Side-chain replacements in a minibinder against ferric uptake regulation protein

The target was the ferric uptake regulation protein from Alcaligenaceae: MVLTKPVLSTQEFLQQAEEISESRGKRMTPIRKQVLAIIATDERCMKAYEILEAMQKDFPSSKPATVYRALEFLETEGFIHRLDALNGWTACNDLDIHGHDHNLLIVCTQCGLVAEVDAPDVSHKLQALISQTGFKQNSAQTEIRATCLKCNQQDNSN

The starting design was a helical minibinder of 93 residues: SLSMEELLKEFLIEFLIAAFAFFEIKLAESKAREAIEYFAEGRTDEMRKVQVREAMEGGMERELAEKQFQNFIRFYNSGDLVDEFQEFLRDRQ

Predicted starting complex, target first:
């Protein structure tokens, strides 16, 4: 059985991320907190330009590098995932580093909705098949482009 | 251990790479280092030429590339430099 873990409230997620950072000797600076909050508030994939625009409401001097460095920190700490399909980011469902090795990231290419699914059996089978081809998977997670239920129902409304 | 000057250069190299990455352009570390070395020597026009050329080769229009160079200069001369460099140092401990 593959189940998505419960999603924390935004406040609980941010508090957990801050506690984890402190335990690692890192600091959730005001910039880092705000970038994470922007991404965690939205269930949809957030692109870099959208994040910068939202940041400038409270941090008017925010620059591209400032936002990107925060994104790199947050990704390295395991708080967000980079999504190649849409060149954006989404918040992690589970801040336990162990759980990220077996997750599938399913992205709606029409609206950007993201689902993170814990699927160790599927991941192991994929890795075995990839190895048989002589390739090595570069990412700990598998990103799947799909169409969400809402977008699919809109396609069928005729 | 690296001197404070060398640490500042490493920070600025990372900063420049991050600025490019925001625009989905991969700036090679060797090119970023070349640009920052020019800048550290006071050769700001040579730094600009490297940065603008790399940005345009990555698909950025010249006007935007020149704006990003001016943003780097503005950042370097601002209090934001001190704040972000201090956090860089803290992360390396």

The site centred on a helical stretch of the target running from Pro64 to Arg69. Its Pro64, Ala65, Val67 and Tyr68 joined Ala48, Tyr49 and Leu52 in a largely nonpolar surface. Beside this lay a polar, positively charged region that included Arg27, Thr29, Arg32, Ser61, Lys63 and Arg69, while Asn87 contributed from a strand. The binder laid helix 1 across the nonpolar surface, reached target Asn87 with the following loop, and met the charged region with helices 4 and 5.

All structures and binding outcomes described here were computed with a model, and none was measured. Each variant was made from the current lead, initially the starting design, and compared with it.

1. Phe11Tyr added a hydroxyl to a ring in binder helix 1 that rested against target Arg69. Computed binding went down sharply, and the model could no longer place the binder with confidence. The hydroxyl may have lacked room or a hydrogen-bonding partner, though there was no reliable structure in which to check this.

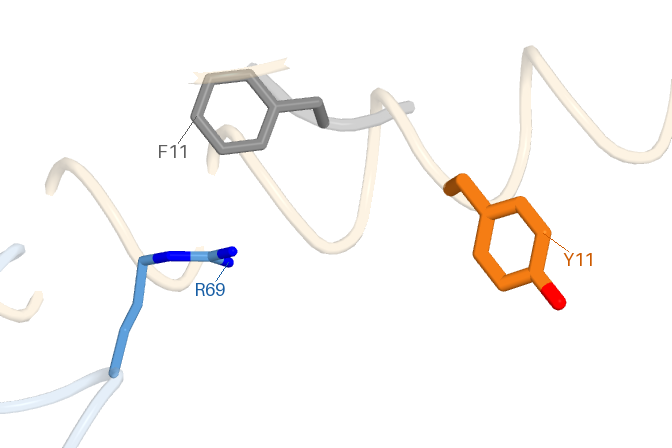
Phe11Tyr beside target Arg69, with the variant laid onto the earlier design's pose and the old side chain in gray, the new one in orange and the target residue in blue. Here and below, any dashes link polar atoms that lie close in one sampled model; the description keeps to bonds found in a majority of the models.

2. Phe11Leu exchanged the same ring, which lay against target Arg69, for a smaller, branched hydrocarbon. The variant ranked far worse and gave no dependable binding geometry. Taken with the tyrosine result, this suggested that the position needed a flat, unsubstituted ring, a shape well suited to lying along an arginine side chain.

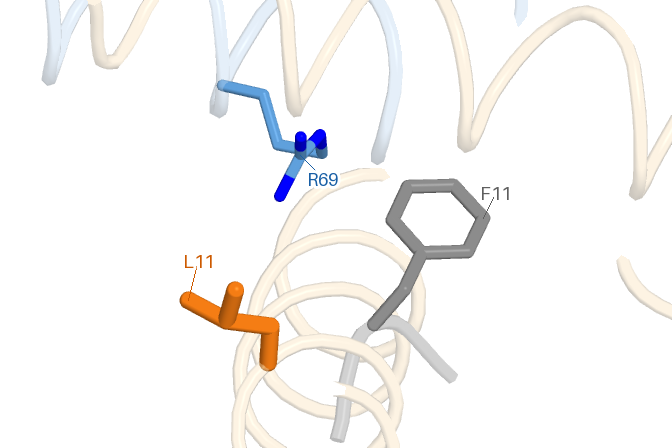
Phe11Leu superimposed on the earlier design's pose, with target Arg69.

3. Asp91Leu put a nonpolar side chain in binder helix 5, where the aspartate had formed a salt bridge with target Arg32. The replacement was predicted to be severely damaging, and the binder's placement became uncertain. Leucine branches much as aspartate does but carries no charge, so loss of the ion pair was a likely cause.

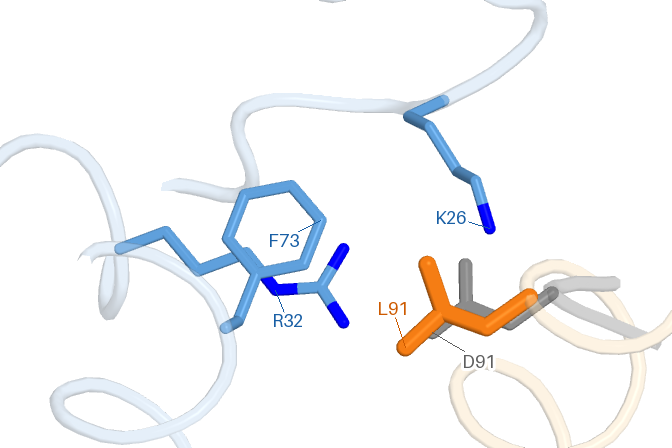
Asp91Leu laid onto the earlier design's pose, with target Lys26, Arg32 and Phe73.

4. Glu24Ser shortened a residue in the binder loop after helix 1 that had leaned on target Asn87 and hydrogen-bonded to it. Computed binding fell steeply, with no trustworthy model of the complex. Serine can form hydrogen bonds too, but it probably could not stand in for the reach or the carboxylate of glutamate.

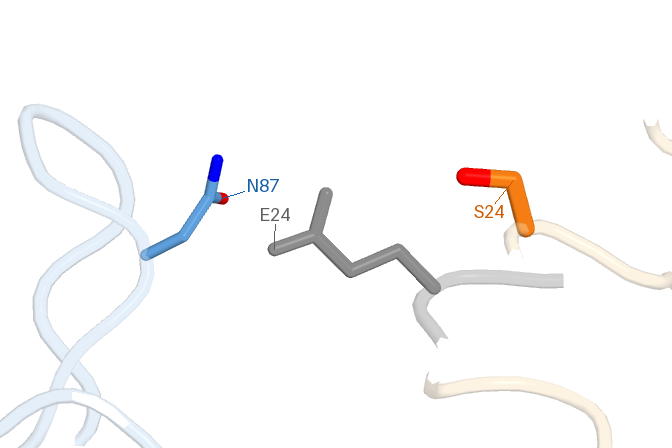
Glu24Ser and target Asn87, with the variant overlaid on the earlier design's pose.

5. Ala21Glu introduced a longer, charged side chain in binder helix 1, where the alanine methyl had touched target Tyr68. This variant ranked far below the current lead, and its contacts could not be assigned reliably. A plausible reading was that the helix ran too close to the tyrosine to accommodate a glutamate and keep its charge solvated.

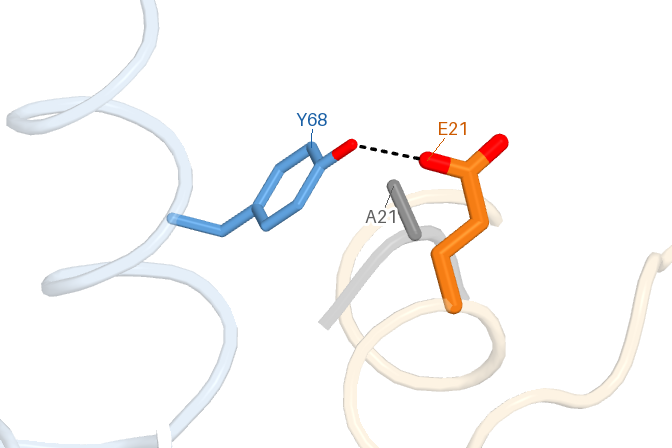
Ala21Glu beside target Tyr68.

6. Arg90Glu reversed a charge in binder helix 5, where the arginine had sat close to target Arg27. Computed binding went up greatly, and the variant became the current lead. Binder Glu90 formed a salt bridge with target Arg27. Nearby, binder Glu87 gave up its own bridge to that arginine and gained a hydrogen bond to target Thr29, packing against target Arg32 and a salt bridge with target Arg69. The replacement apparently turned repulsion into attraction, and may also have freed Glu87 for other partners. Glu90 was carried forward.

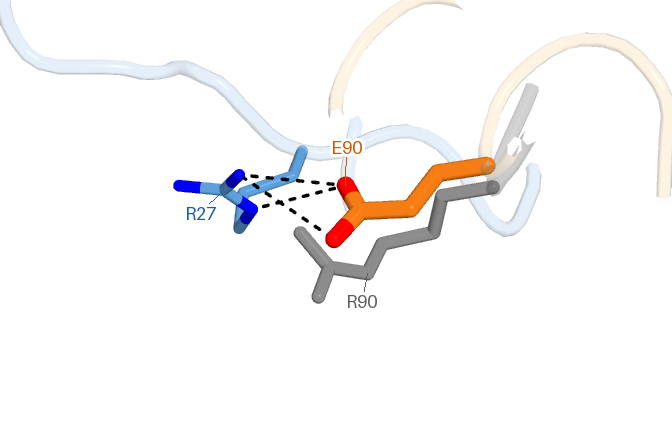
Arg90Glu beside target Arg27.

7. Asp91Tyr placed an aromatic ring next to binder Glu90, in place of the aspartate that paired with target Arg32. The prediction was strongly damaging, and no convincing bound arrangement emerged. Neither the tyrosine hydroxyl nor the neighbouring glutamate seemed able to make up for the missing carboxylate, although added bulk could also have contributed.

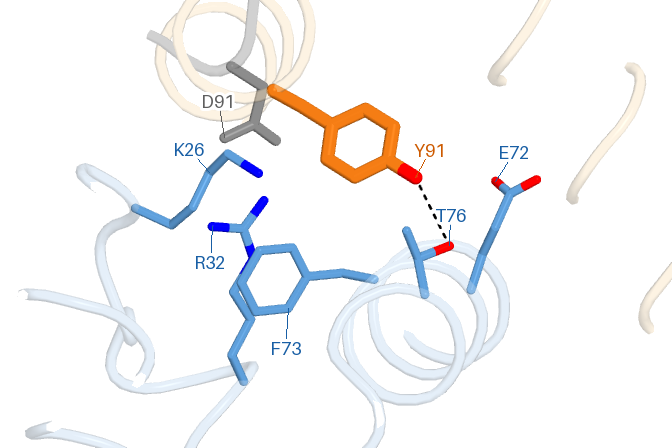
Asp91Tyr with target Lys26, Arg32, Glu72, Phe73 and Thr76.

8. Phe88Leu trimmed a residue in binder helix 5 that only grazed target Arg69. The variant ranked far worse, leaving the binder without a well-defined position on the target. So slight a contact did not explain the result. The ring may instead have supported the binder's own packing and held the acidic face of helix 5 in place.

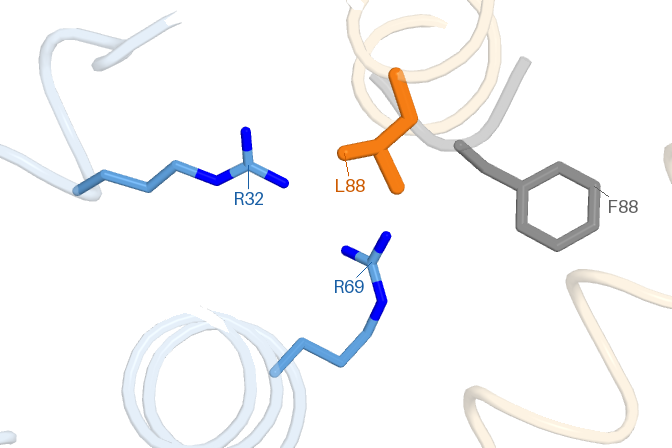
Phe88Leu superimposed on the earlier design's pose, with target Arg32 and Arg69.

9. Phe15Trp enlarged an aromatic residue in binder helix 1 that sat against target Ala65. The replacement was predicted to be advantageous, and the current lead now carried Trp15 together with Glu90. The tryptophan kept the same partner. Elsewhere, binder Glu24 recovered the hydrogen bond to target Asn87 seen in the starting design, and binder Glu84 lost its packing against target Thr66. The broader indole probably covered the surface around the small alanine more fully, though the contacts alone did not establish this.

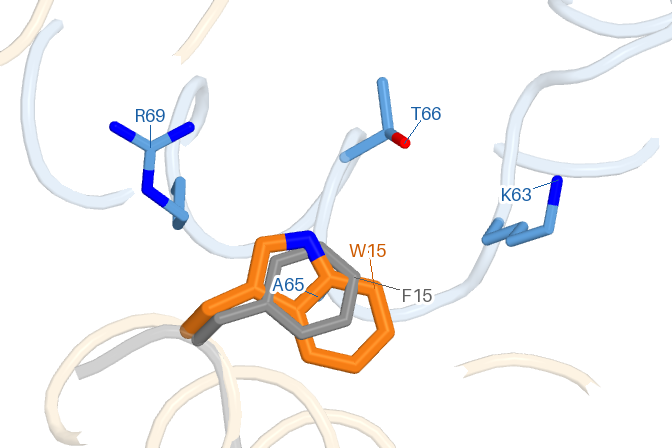
Phe15Trp with target Lys63, Ala65, Thr66 and Arg69.

10. Phe23Val substituted a short, branched side chain at the end of binder helix 1, where the ring had lain against target Pro64. Computed binding dropped by a wide margin. The valine made no consistent contact with the target, and the binder shifted. Its Phe11 came away from target Arg69, and its Trp15 and Ala18 from target Ala65. In the new position, binder Ile17 met target Tyr68, binder Glu24 formed a salt bridge with target Lys47, and binder Glu84 touched target Lys63. Aromatic rings pack well on proline, and this one appeared to keep helix 1 in register.

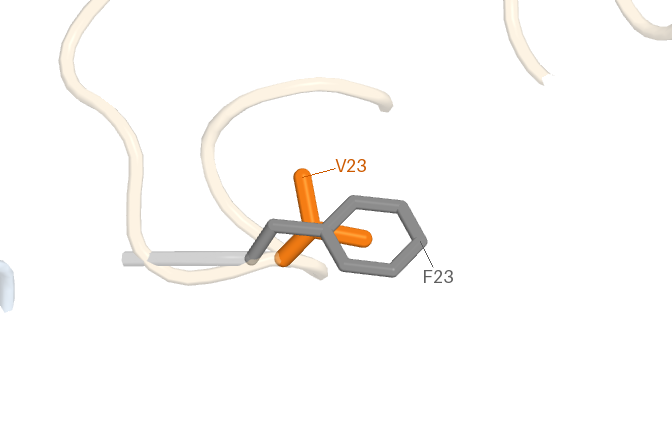
Phe23Val with the old binder laid onto the new pose and no target residue near enough to be drawn.

11. Glu24Leu made the binder loop position nonpolar, replacing the glutamate that touched and hydrogen-bonded to target Asn87. It ranked far worse than the current lead, and the modelled complex was too uncertain to interpret. Serine had offered polarity without length, and leucine offered bulk without polarity, so the position probably needed both reach and a polar tip, perhaps the charge itself.

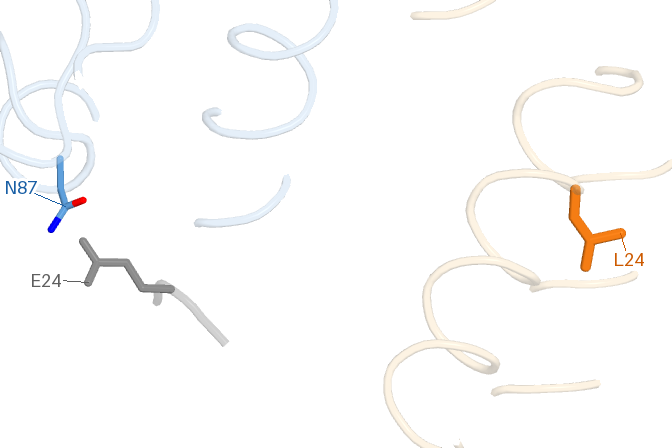
Glu24Leu overlaid on the earlier design's pose, with target Asn87.

12. Asp91Trp set a large indole in binder helix 5, at the site of the salt bridge to target Arg32. Computed binding went down heavily, and the model settled on no reliable placement. Leucine, tyrosine and tryptophan had all removed the negative charge, which was the simplest shared explanation. All were also larger than aspartate, so a size limit could not be excluded.

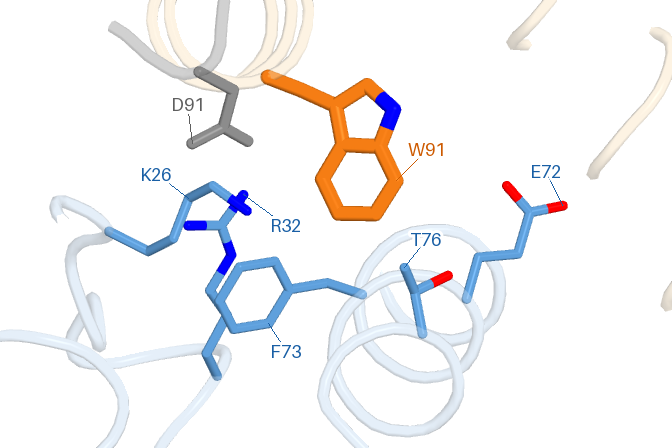
Asp91Trp with target Lys26, Arg32, Glu72, Phe73 and Thr76.

13. Trp15Ala cut the binder helix 1 indole that covered target Ala65 back to a methyl group. This was predicted to be highly damaging. The alanine only brushed target Ala65 and Arg69, and binder Ala18 lost its packing against both, although binder Glu84 regained contact with target Thr66. The order of tryptophan, phenylalanine and alanine in these comparisons suggested that a broad side chain was needed to span the gap and seat the next turn of helix.

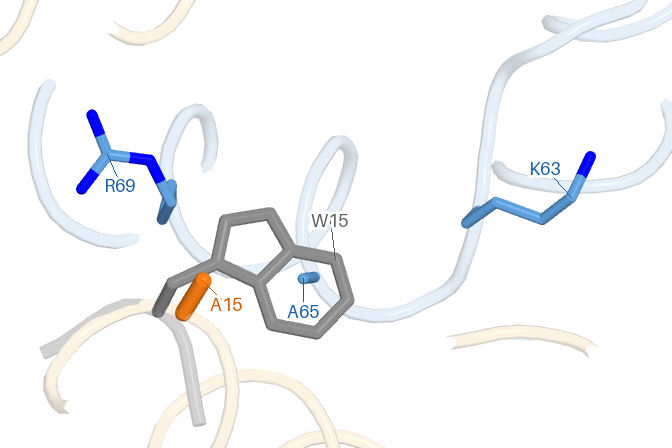
Trp15Ala with target Lys63, Ala65 and Arg69.

14. Asn71Tyr brought an aromatic ring into binder helix 4, where the asparagine had rested against target Lys63. The variant ranked worse. The tyrosine kept that contact and also reached target Pro64, so the contacts gave no clear account of the decline. The ring may have crowded a proline already engaged by binder Phe22 and Phe23.

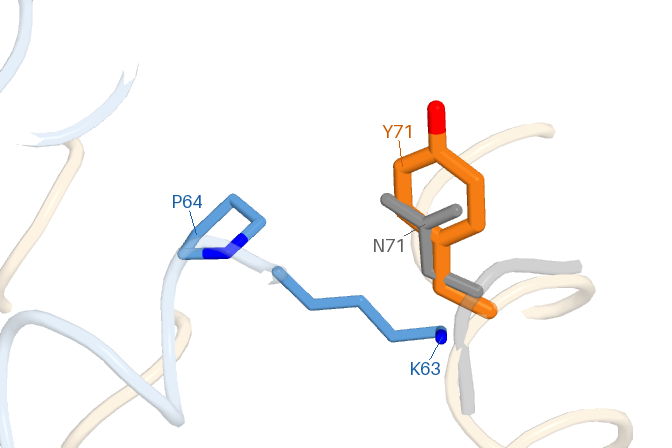
Asn71Tyr beside target Lys63 and Pro64.

15. Asn71Glu replaced the same neutral amide, lying against target Lys63, with a carboxylate. The replacement was predicted to be tolerated, with computed binding essentially unchanged, and the current lead kept its asparagine. The glutamate did form a salt bridge with the lysine. That attraction may have been offset by the cost of desolvating and ordering two flexible, charged side chains.

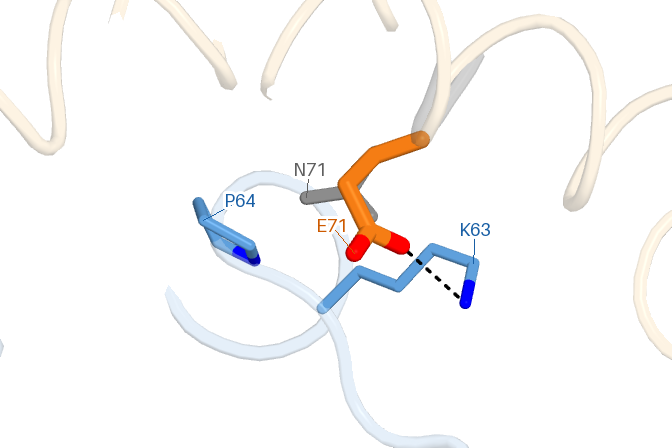
Asn71Glu beside target Lys63 and Pro64.

The best design overall was Phe15Trp + Arg90Glu, which ranked far better than the start and had a confidently predicted interface: SLSMEELLKEFLIEWLIAAFAFFEIKLAESKAREAIEYFAEGRTDEMRKVQVREAMEGGMERELAEKQFQNFIRFYNSGDLVDEFQEFLEDRQ

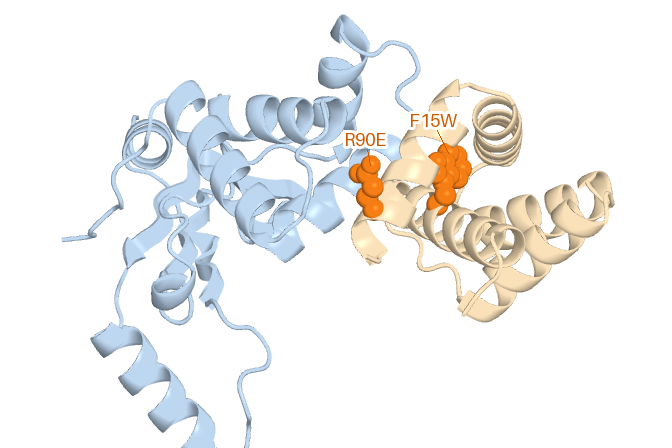
The whole final complex, with the target in pale blue, the binder in pale orange and the side chains from Phe15Trp + Arg90Glu as orange spheres.

On the nonpolar part of this target, the predictions favored a binder helix that combined aromatic rings with small residues. Binder Phe11 lay on target Arg69 and was preferred to tyrosine or leucine. Tryptophan was the best residue tried at binder position 15, over target Ala65, and binder Phe23 on target Pro64 was strongly preferred to valine. Binder Ala18, Ala19 and Ala21 sat where the helices approached closely, and glutamate at position 21 was strongly disfavored. Binder Phe22 filled the patch formed by target Ala48, Tyr49, Leu52, Pro64, Val67 and Tyr68, although its role, like those of Ala18 and Ala19, was inferred from the modelled structure alone.

Facing the target's arginines, the predictions favored an acidic helix 5, with binder Glu90 paired to Arg27, Asp91 to Arg32, Glu87 to Arg32 and Arg69, and Glu84 to Arg69. They also favored keeping binder Glu24 against target Asn87, and keeping binder Phe88 despite its marginal contact. Binder position 71 accepted asparagine or glutamate, and neither an added salt bridge nor added aromatic contact raised computed binding there. The things to avoid, by these predictions, were a positive charge opposite target Arg27, bulky uncharged residues at binder position 91, short or nonpolar ones at position 24, and smaller aliphatic side chains in place of the rings at positions 11, 15, 23 and 88.